# An antibody Fv against a DUF1488 protein

The target is a DUF1488 domain-containing protein from Burkholderiales.

Target sequence: MEISFPNLVMPKVTAMGTISFQTLVDGEYIWCEISCEALRDHFGAHSMDGNDLLYSFHMSKEEILQTARNYLELNGGRPVLLMAVNFK

Starting VH and VL, each numbered sequentially: VH: QVQLKESGPGLVAPSQSLSITCTVSGFSLTDYTVHWVRQPPGKGLEWLGVIDAFGRIEYNSALMSRLSINRDNSKSQVFLKLNSLQTDDTAIYYCAREDHAIGFYPDYWGQGTLVTVSA VL: DIQMTQSPASLSASVGETVTITCRASENIDIWLAWYQHKQGKSPQLLVYNANNLAEGVPSRFSGSGSGTQFSLKINSLQPEDFGSYYCQHVWTSPYTFGGGTKLEIK

This is the structural model for those sequences.
């Protein structure tokens, strides 16, 4: 399974209070998300403010994307929602 | 091929409920966000709500007390229910899917179904 | 909720003319705006997303511009098939409201 995270579309704060990011799996686009709880509990976000959430995502992008990659491998390349429980 | 098709009751009386089924093909509802939009005759488009790939739902705040969205993934169907109908709920109702290369915007639309609320 | 104010509400133009339609958001929506074409009896069609990206299959005579609160759709060299209604929509925060629409009519 070939997985990448293209820079073509910027991460977006969703109406559901998550950060959504574009993913490419074997040549097909999908969208994965990380919860605000995960960003606050594990990646230093201080509030529900969208700019704070985006900053935290950016600063911890490598670990977040690696965790997303792991779950994409397990679920066969379908959209992933990362929750606080998905991180140590 | 990606297709969406709305099926509704056509004519409904005031104070009753409207139910519309969006039947999709060419994709799984667990992978894509589906939007509901309506257009009253002679008026503009009105966004009604969404159900996303994870089954989370957002509603238009003006309608949320009367509106519900659900889905049956095994039947490839999304459902819209609107309660306590008034004549100004007469509209063409659409379902639409996002495109993953773009995200967030309704891009693949059904044909729409006209629902008339009249005594 | 974010209100989308679209102008003009109606516009008459001839084939070959260039027209511009504007959309104002009541709050900063960054680039999270789309333009749709809606012809009577048909489904809406996405023309522009993220303020200035042309959707697949849309003729290059269409273009979008703007960010923040001010956005425009420009149609160069109008064709007979371009007459109809046009809507902006934001997807910044729920609800994802549409503008009031612009009806583009043949002069």

Every structure and binding outcome here comes from computation, and nothing has been measured.

## CDR-H2 and CDR-L1

Problem: Suppose VH A53→L is present. Would the antibody be predicted to bind more poorly?

Solution: No, better. Alanine makes no steady contact, whereas leucine reaches P79 in a target loop, probably burying more nonpolar surface. Nearby, VH D52 gains packing on target M16, and VH R56 on target L81. This candidate becomes the working design.

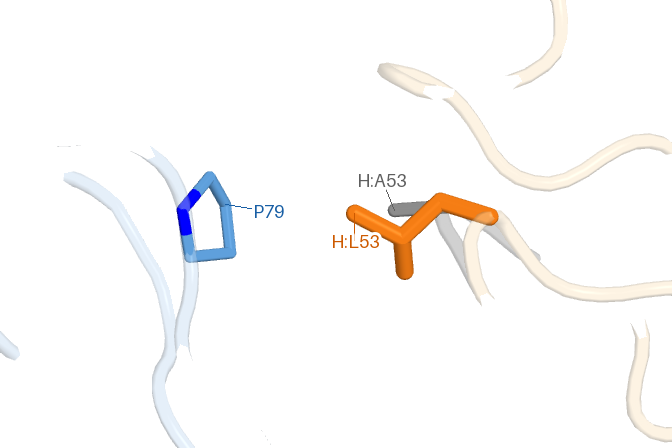
VH A53→L beside target P79, with the old side chain gray, the new one orange and the target blue. These views use one predicted model apiece and draw its polar contacts as dashes; the text counts only contacts that most of the models share.

Problem: What is the likely effect of VL D30→Y?

Solution: A predicted gain in binding. The aspartate has no lasting contact, but the tyrosine ring lies against target M10, and aromatic rings suit methionine's flexible, nonpolar side chain. VL W32 also picks up M10, and VL W92 packs on target K12. The substitution is carried forward.

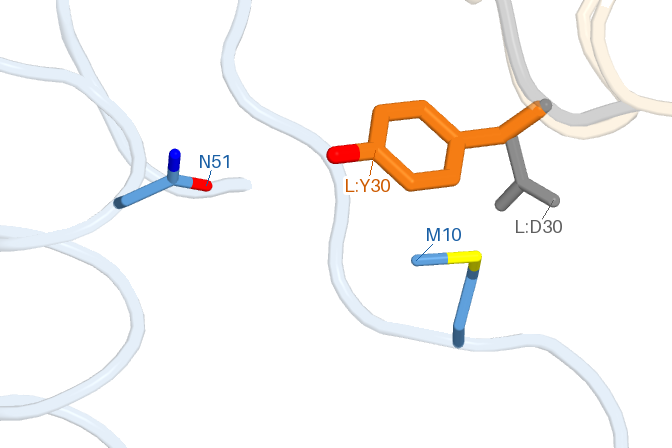
VL D30→Y with target M10 and N51.

Problem: Does VH R56→K strengthen or weaken the modelled complex?

Solution: It weakens it greatly. Arginine forms a salt bridge with target E33 while resting on target M16 and L81. With lysine, the antibody cannot be placed reliably. Positive charge alone is evidently insufficient, perhaps because lysine lacks arginine's reach and flat guanidinium group. R56 stays.

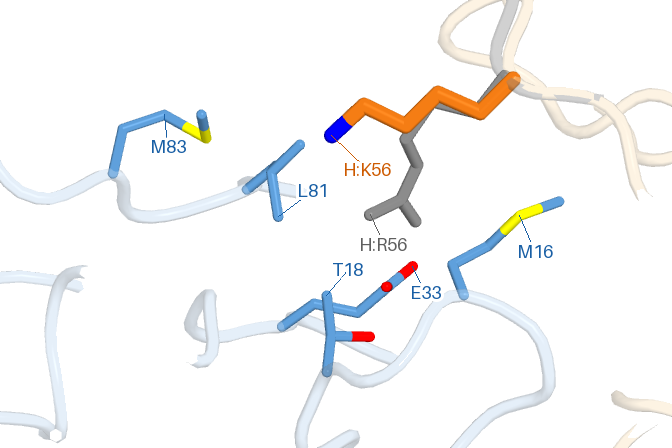
VH R56→K laid onto the earlier pose, near target M16, E33 and L81.

Problem: Where does VH L53→S stand relative to the working design?

Solution: Behind it in predicted binding. Small, polar serine gives up leucine's contact with target P79, and neighbouring VH F54 loses P79 too. This supports the idea that nonpolar reach matters here, and leucine is kept.

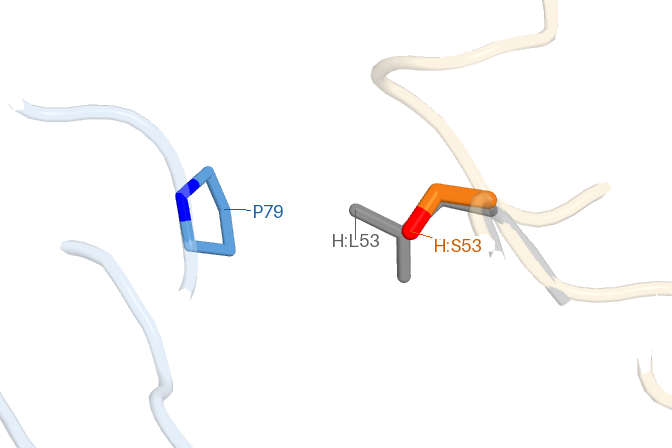
VH L53→S beside target P79.

Problem: Would swapping in VH R56→L improve predicted binding?

Solution: No, it is a major setback, and no trustworthy binding arrangement emerges. Leucine might suit target M16 and L81, but it cannot replace arginine's salt bridge to target E33. Hydrophobic character alone seems insufficient too.

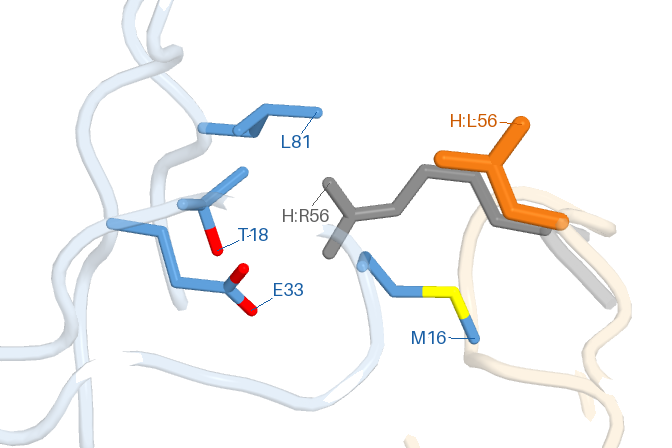
VH R56→L laid onto the earlier pose, near target M16, E33 and L81.

Problem: Does VH I57→V show enhanced predicted affinity?

Solution: No, it is comparable. Both side chains only graze target M16, so removing one carbon probably costs little. The working design keeps isoleucine.

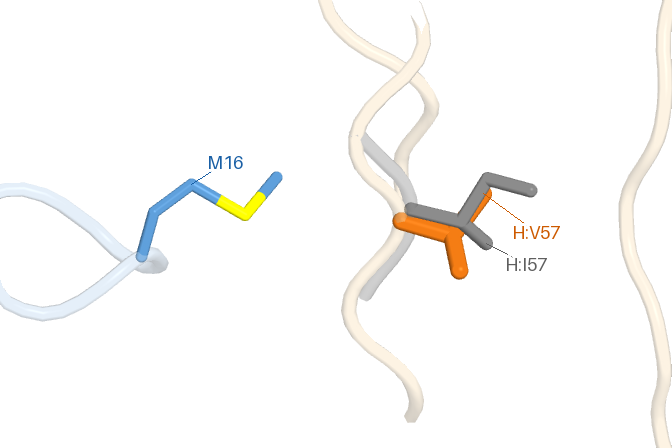
VH I57→V beside target M16.

## CDR-H3 and the VL loops

Problem: Suppose VH A101→L is present. Would predicted binding be poorer?

Solution: Yes, poorer. Leucine retains alanine's packing on target Y29, but the backbone hydrogen bonds from VH 101 and I102 to target W31 disappear, as does VL Y30's contact with target M10. New contacts from VH F54 and H100 apparently do not compensate. The extra bulk may shift CDR-H3 along the target strand, and alanine stays.

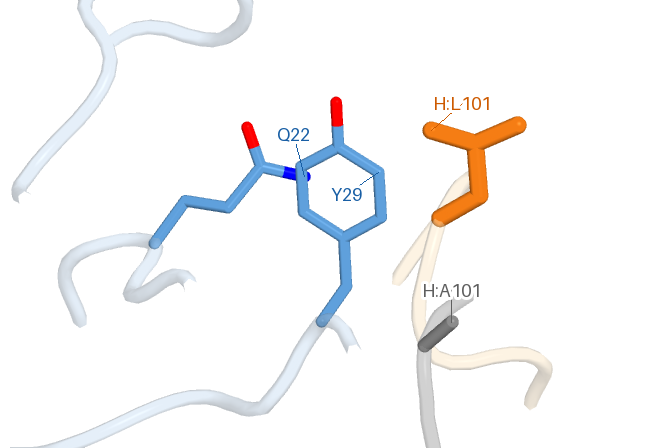
VH A101→L with target Q22 and Y29.

Problem: What is the likely effect of VL A55→L?

Solution: Probably no real change in binding. Neither residue at this CDR-L2 position steadily touches the target, so the added hydrophobic surface has no partner there. The substitution is not adopted.

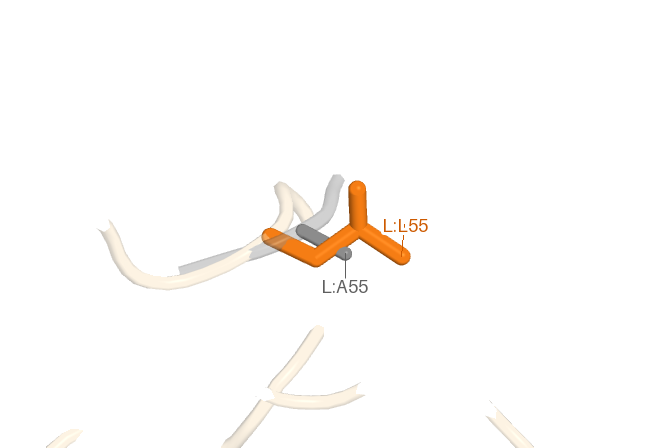
VL A55→L, with no target residue close enough to draw.

Problem: Does VL V91→L strengthen or weaken the modelled complex?

Solution: It weakens it sharply. The backbone hydrogen bond to target K12 survives, but valine's packing on that lysine is lost. VH T30 and F54 gain contacts, while VH D52, R56 and A101 each lose one. These scattered changes suggest that the longer side chain alters how the whole Fv sits. Valine remains.

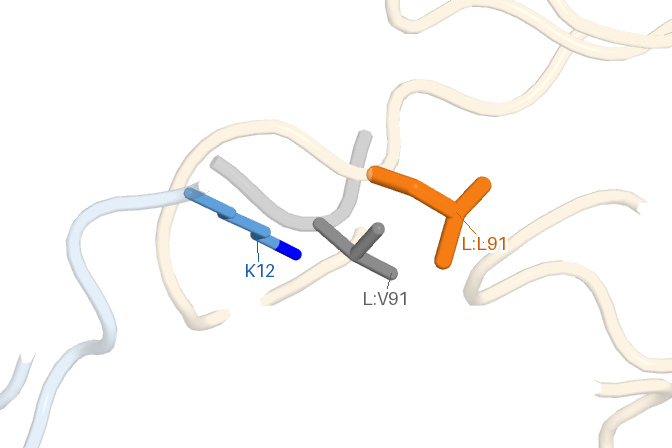
VL V91→L beside target K12.

## CDR-H2 around target M16

Problem: Where does VH D52→N stand relative to the working design?

Solution: Far behind in predicted binding. Asparagine still packs on target M16 and removes a negative charge close to target E33, which might seem helpful. Yet VH R56 loses both its salt bridge to E33 and its contact with target L81. The aspartate may hold that arginine in position, so an apparent repulsion deserves a look at its neighbours. D52 is retained.

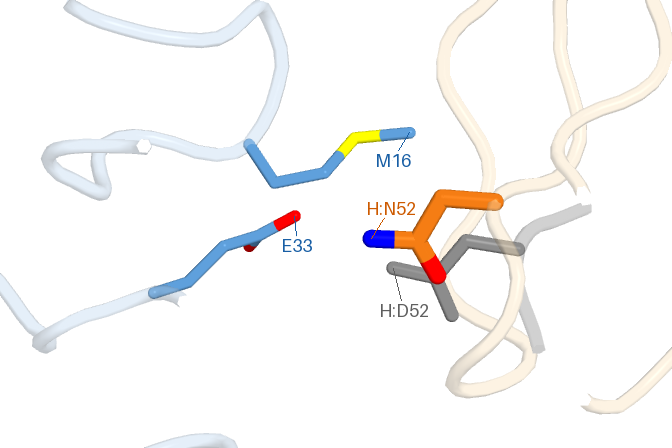
VH D52→N with target M16 and E33.

Problem: Would swapping in VH E58→W improve predicted binding?

Solution: No, it is a large setback. Tryptophan touches the same target residues as glutamate, A15 and M16, but VH D52 loses M16 and VH R56 loses target L81. The bulky ring may crowd this cluster, or the missing charge may unsettle it. Glutamate stays.

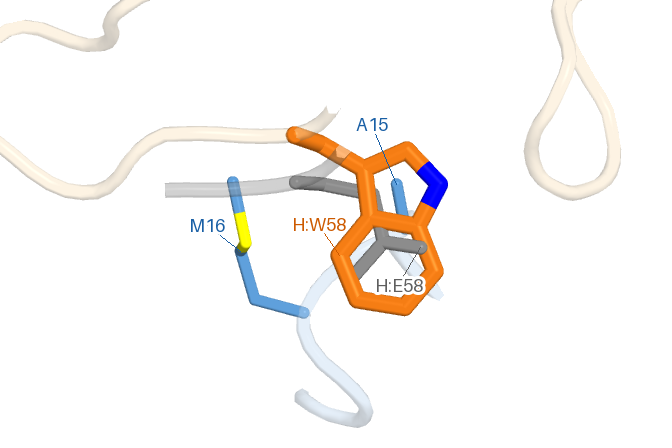
VH E58→W with target A15 and M16.

Problem: Does VH I57→Y show enhanced predicted affinity?

Solution: No, it is much the same. Tyrosine, like isoleucine and valine, merely brushes target M16. The position appears tolerant, although both its neighbours are sensitive. The working design is unchanged.

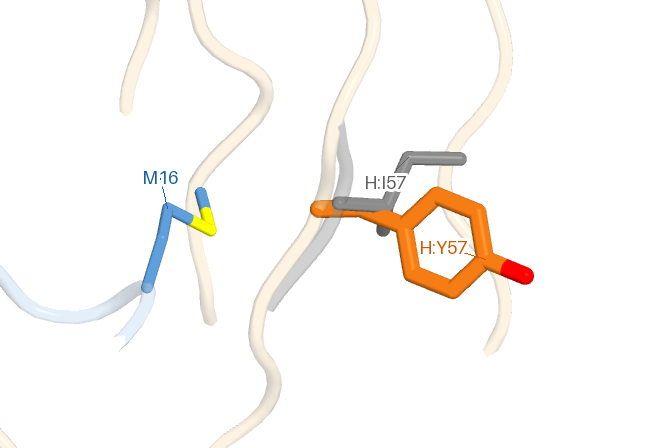
VH I57→Y beside target M16.

## CDR-L3 and the VH loops

Problem: Suppose VL T93→G is present. Would the antibody be predicted to bind more poorly?

Solution: No, better. Threonine has no steady contact, whereas glycine forms a hydrogen bond from main chain to main chain with V13, in a target strand. VL W92 loses its backbone bond to target K12 but gains packing on target G50. Having no side chain probably lets the loop bend or approach more closely. This candidate becomes the working design.

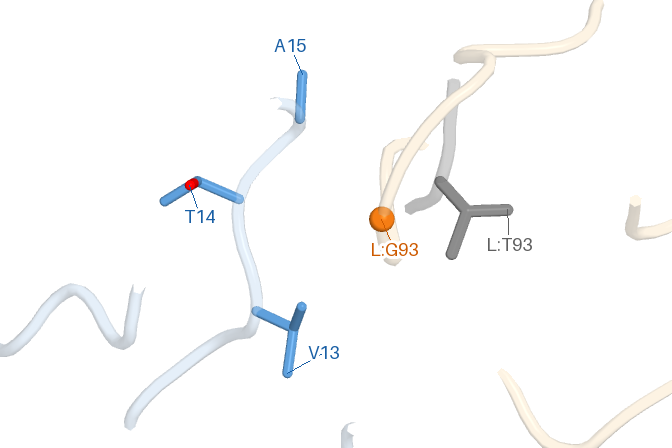
VL T93→G with target V13, T14 and A15.

Problem: What is the likely effect of VH R56→N?

Solution: A severe predicted loss, again without a dependable model of the complex. Short, neutral asparagine can neither form the salt bridge to target E33 nor, presumably, span target M16 and L81. Together with lysine and leucine, it suggests that this site needs arginine's combination of charge, length and shape.

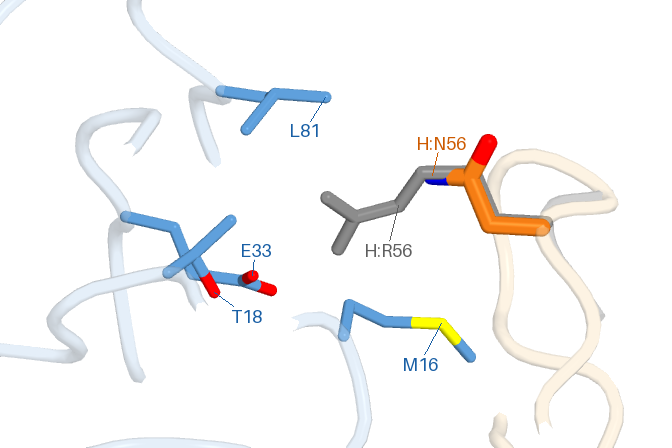
VH R56→N laid onto the earlier pose, near target M16, E33 and L81.

Problem: Does VH F104→Y strengthen or weaken the modelled complex?

Solution: Neither, to any clear degree. Tyrosine keeps the packing on target K12, S20 and W31, adds target T14, and hydrogen-bonds to S20. Meanwhile VL W92 loses target G50, and VL Y96 loses its hydrogen bond to K12. The gains and losses may cancel, and phenylalanine stays.

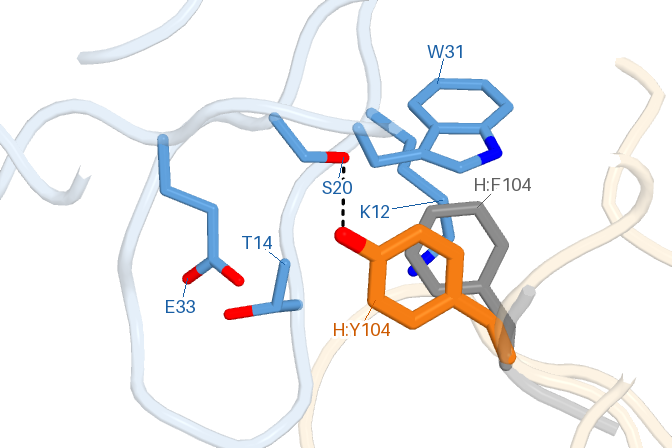
VH F104→Y with target K12, T14, S20 and W31.

Problem: Where does VH L53→F stand relative to the working design?

Solution: Behind it in predicted binding. Phenylalanine touches target P79 as leucine does, but VH F54 loses that contact, perhaps displaced by the new ring. With alanine and serine apparently too small, leucine remains the best fit tried.

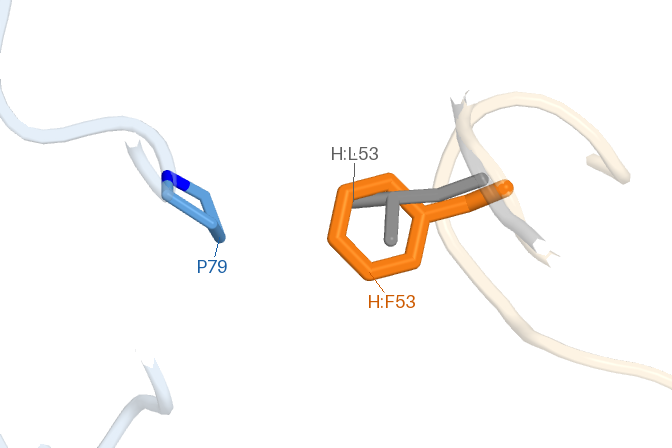
VH L53→F beside target P79.

Problem: Would swapping in VL G93→A improve predicted binding?

Solution: No, it is a setback. The main-chain bond to target V13 disappears, VL W92 loses its packing on target K12 and G50, and VL Y96 loses its bond to K12. Even a methyl group seems to prevent the fit that glycine allows, so glycine is kept.

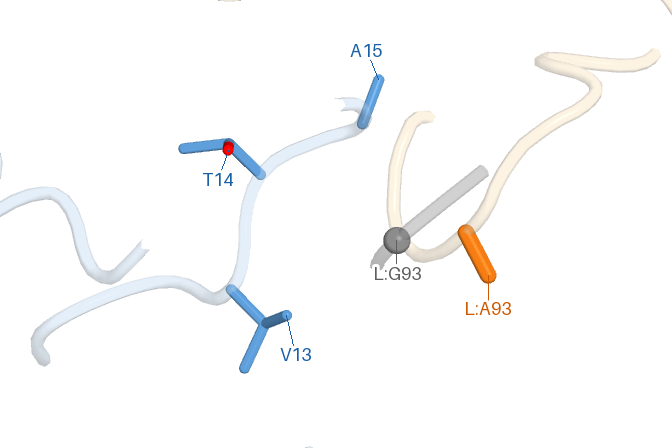
VL G93→A with target V13, T14 and A15.

## The whole interface

The best design carries VH A53→L, VL D30→Y and VL T93→G. It is predicted to bind far better than the starting antibody, with a confidently modelled interface.

Final sequences: VH: QVQLKESGPGLVAPSQSLSITCTVSGFSLTDYTVHWVRQPPGKGLEWLGVIDLFGRIEYNSALMSRLSINRDNSKSQVFLKLNSLQTDDTAIYYCAREDHAIGFYPDYWGQGTLVTVSA VL: DIQMTQSPASLSASVGETVTITCRASENIYIWLAWYQHKQGKSPQLLVYNANNLAEGVPSRFSGSGSGTQFSLKINSLQPEDFGSYYCQHVWGSPYTFGGGTKLEIK

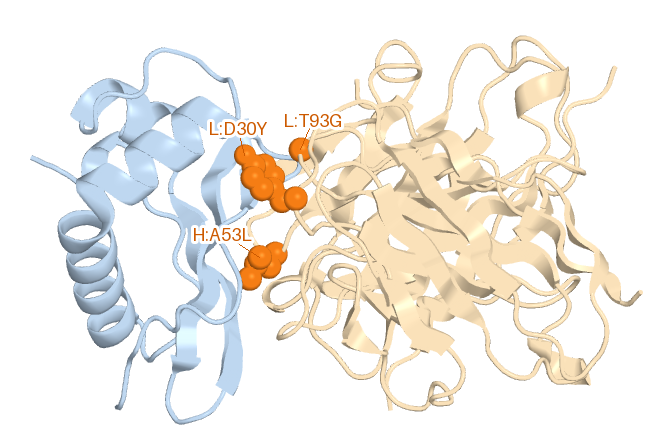
The final complex, with the target pale blue, the binder pale orange and the changed side chains as orange spheres.

Around target M16, E33 and L81, the predictions favor arginine at VH 56, flanked by acidic D52 and E58. Target P79 suits a medium-sized aliphatic residue, leucine, at VH 53, beside F54. Along target W31, they favor a small residue at VH 101, preserving the backbone bonds, and either phenylalanine or tyrosine at VH 104.

On the VL side, they favor tyrosine at 30, which covers target M10 and, in the final model, hydrogen-bonds to target N51. They also favor compact valine at 91 against target K12, and glycine at 93 to pair with target V13. VL W32, W92 and Y96 surround K12, and VH D31 forms a salt bridge with target R78, though these positions are untested.

The predictions argue against replacing VH R56, neutralizing VH D52, or adding bulk at VH 58, VH 101, VL 91 or VL 93. Substitutions at VH 57 and VL 55, which have little or no contact with the target, appear to offer little.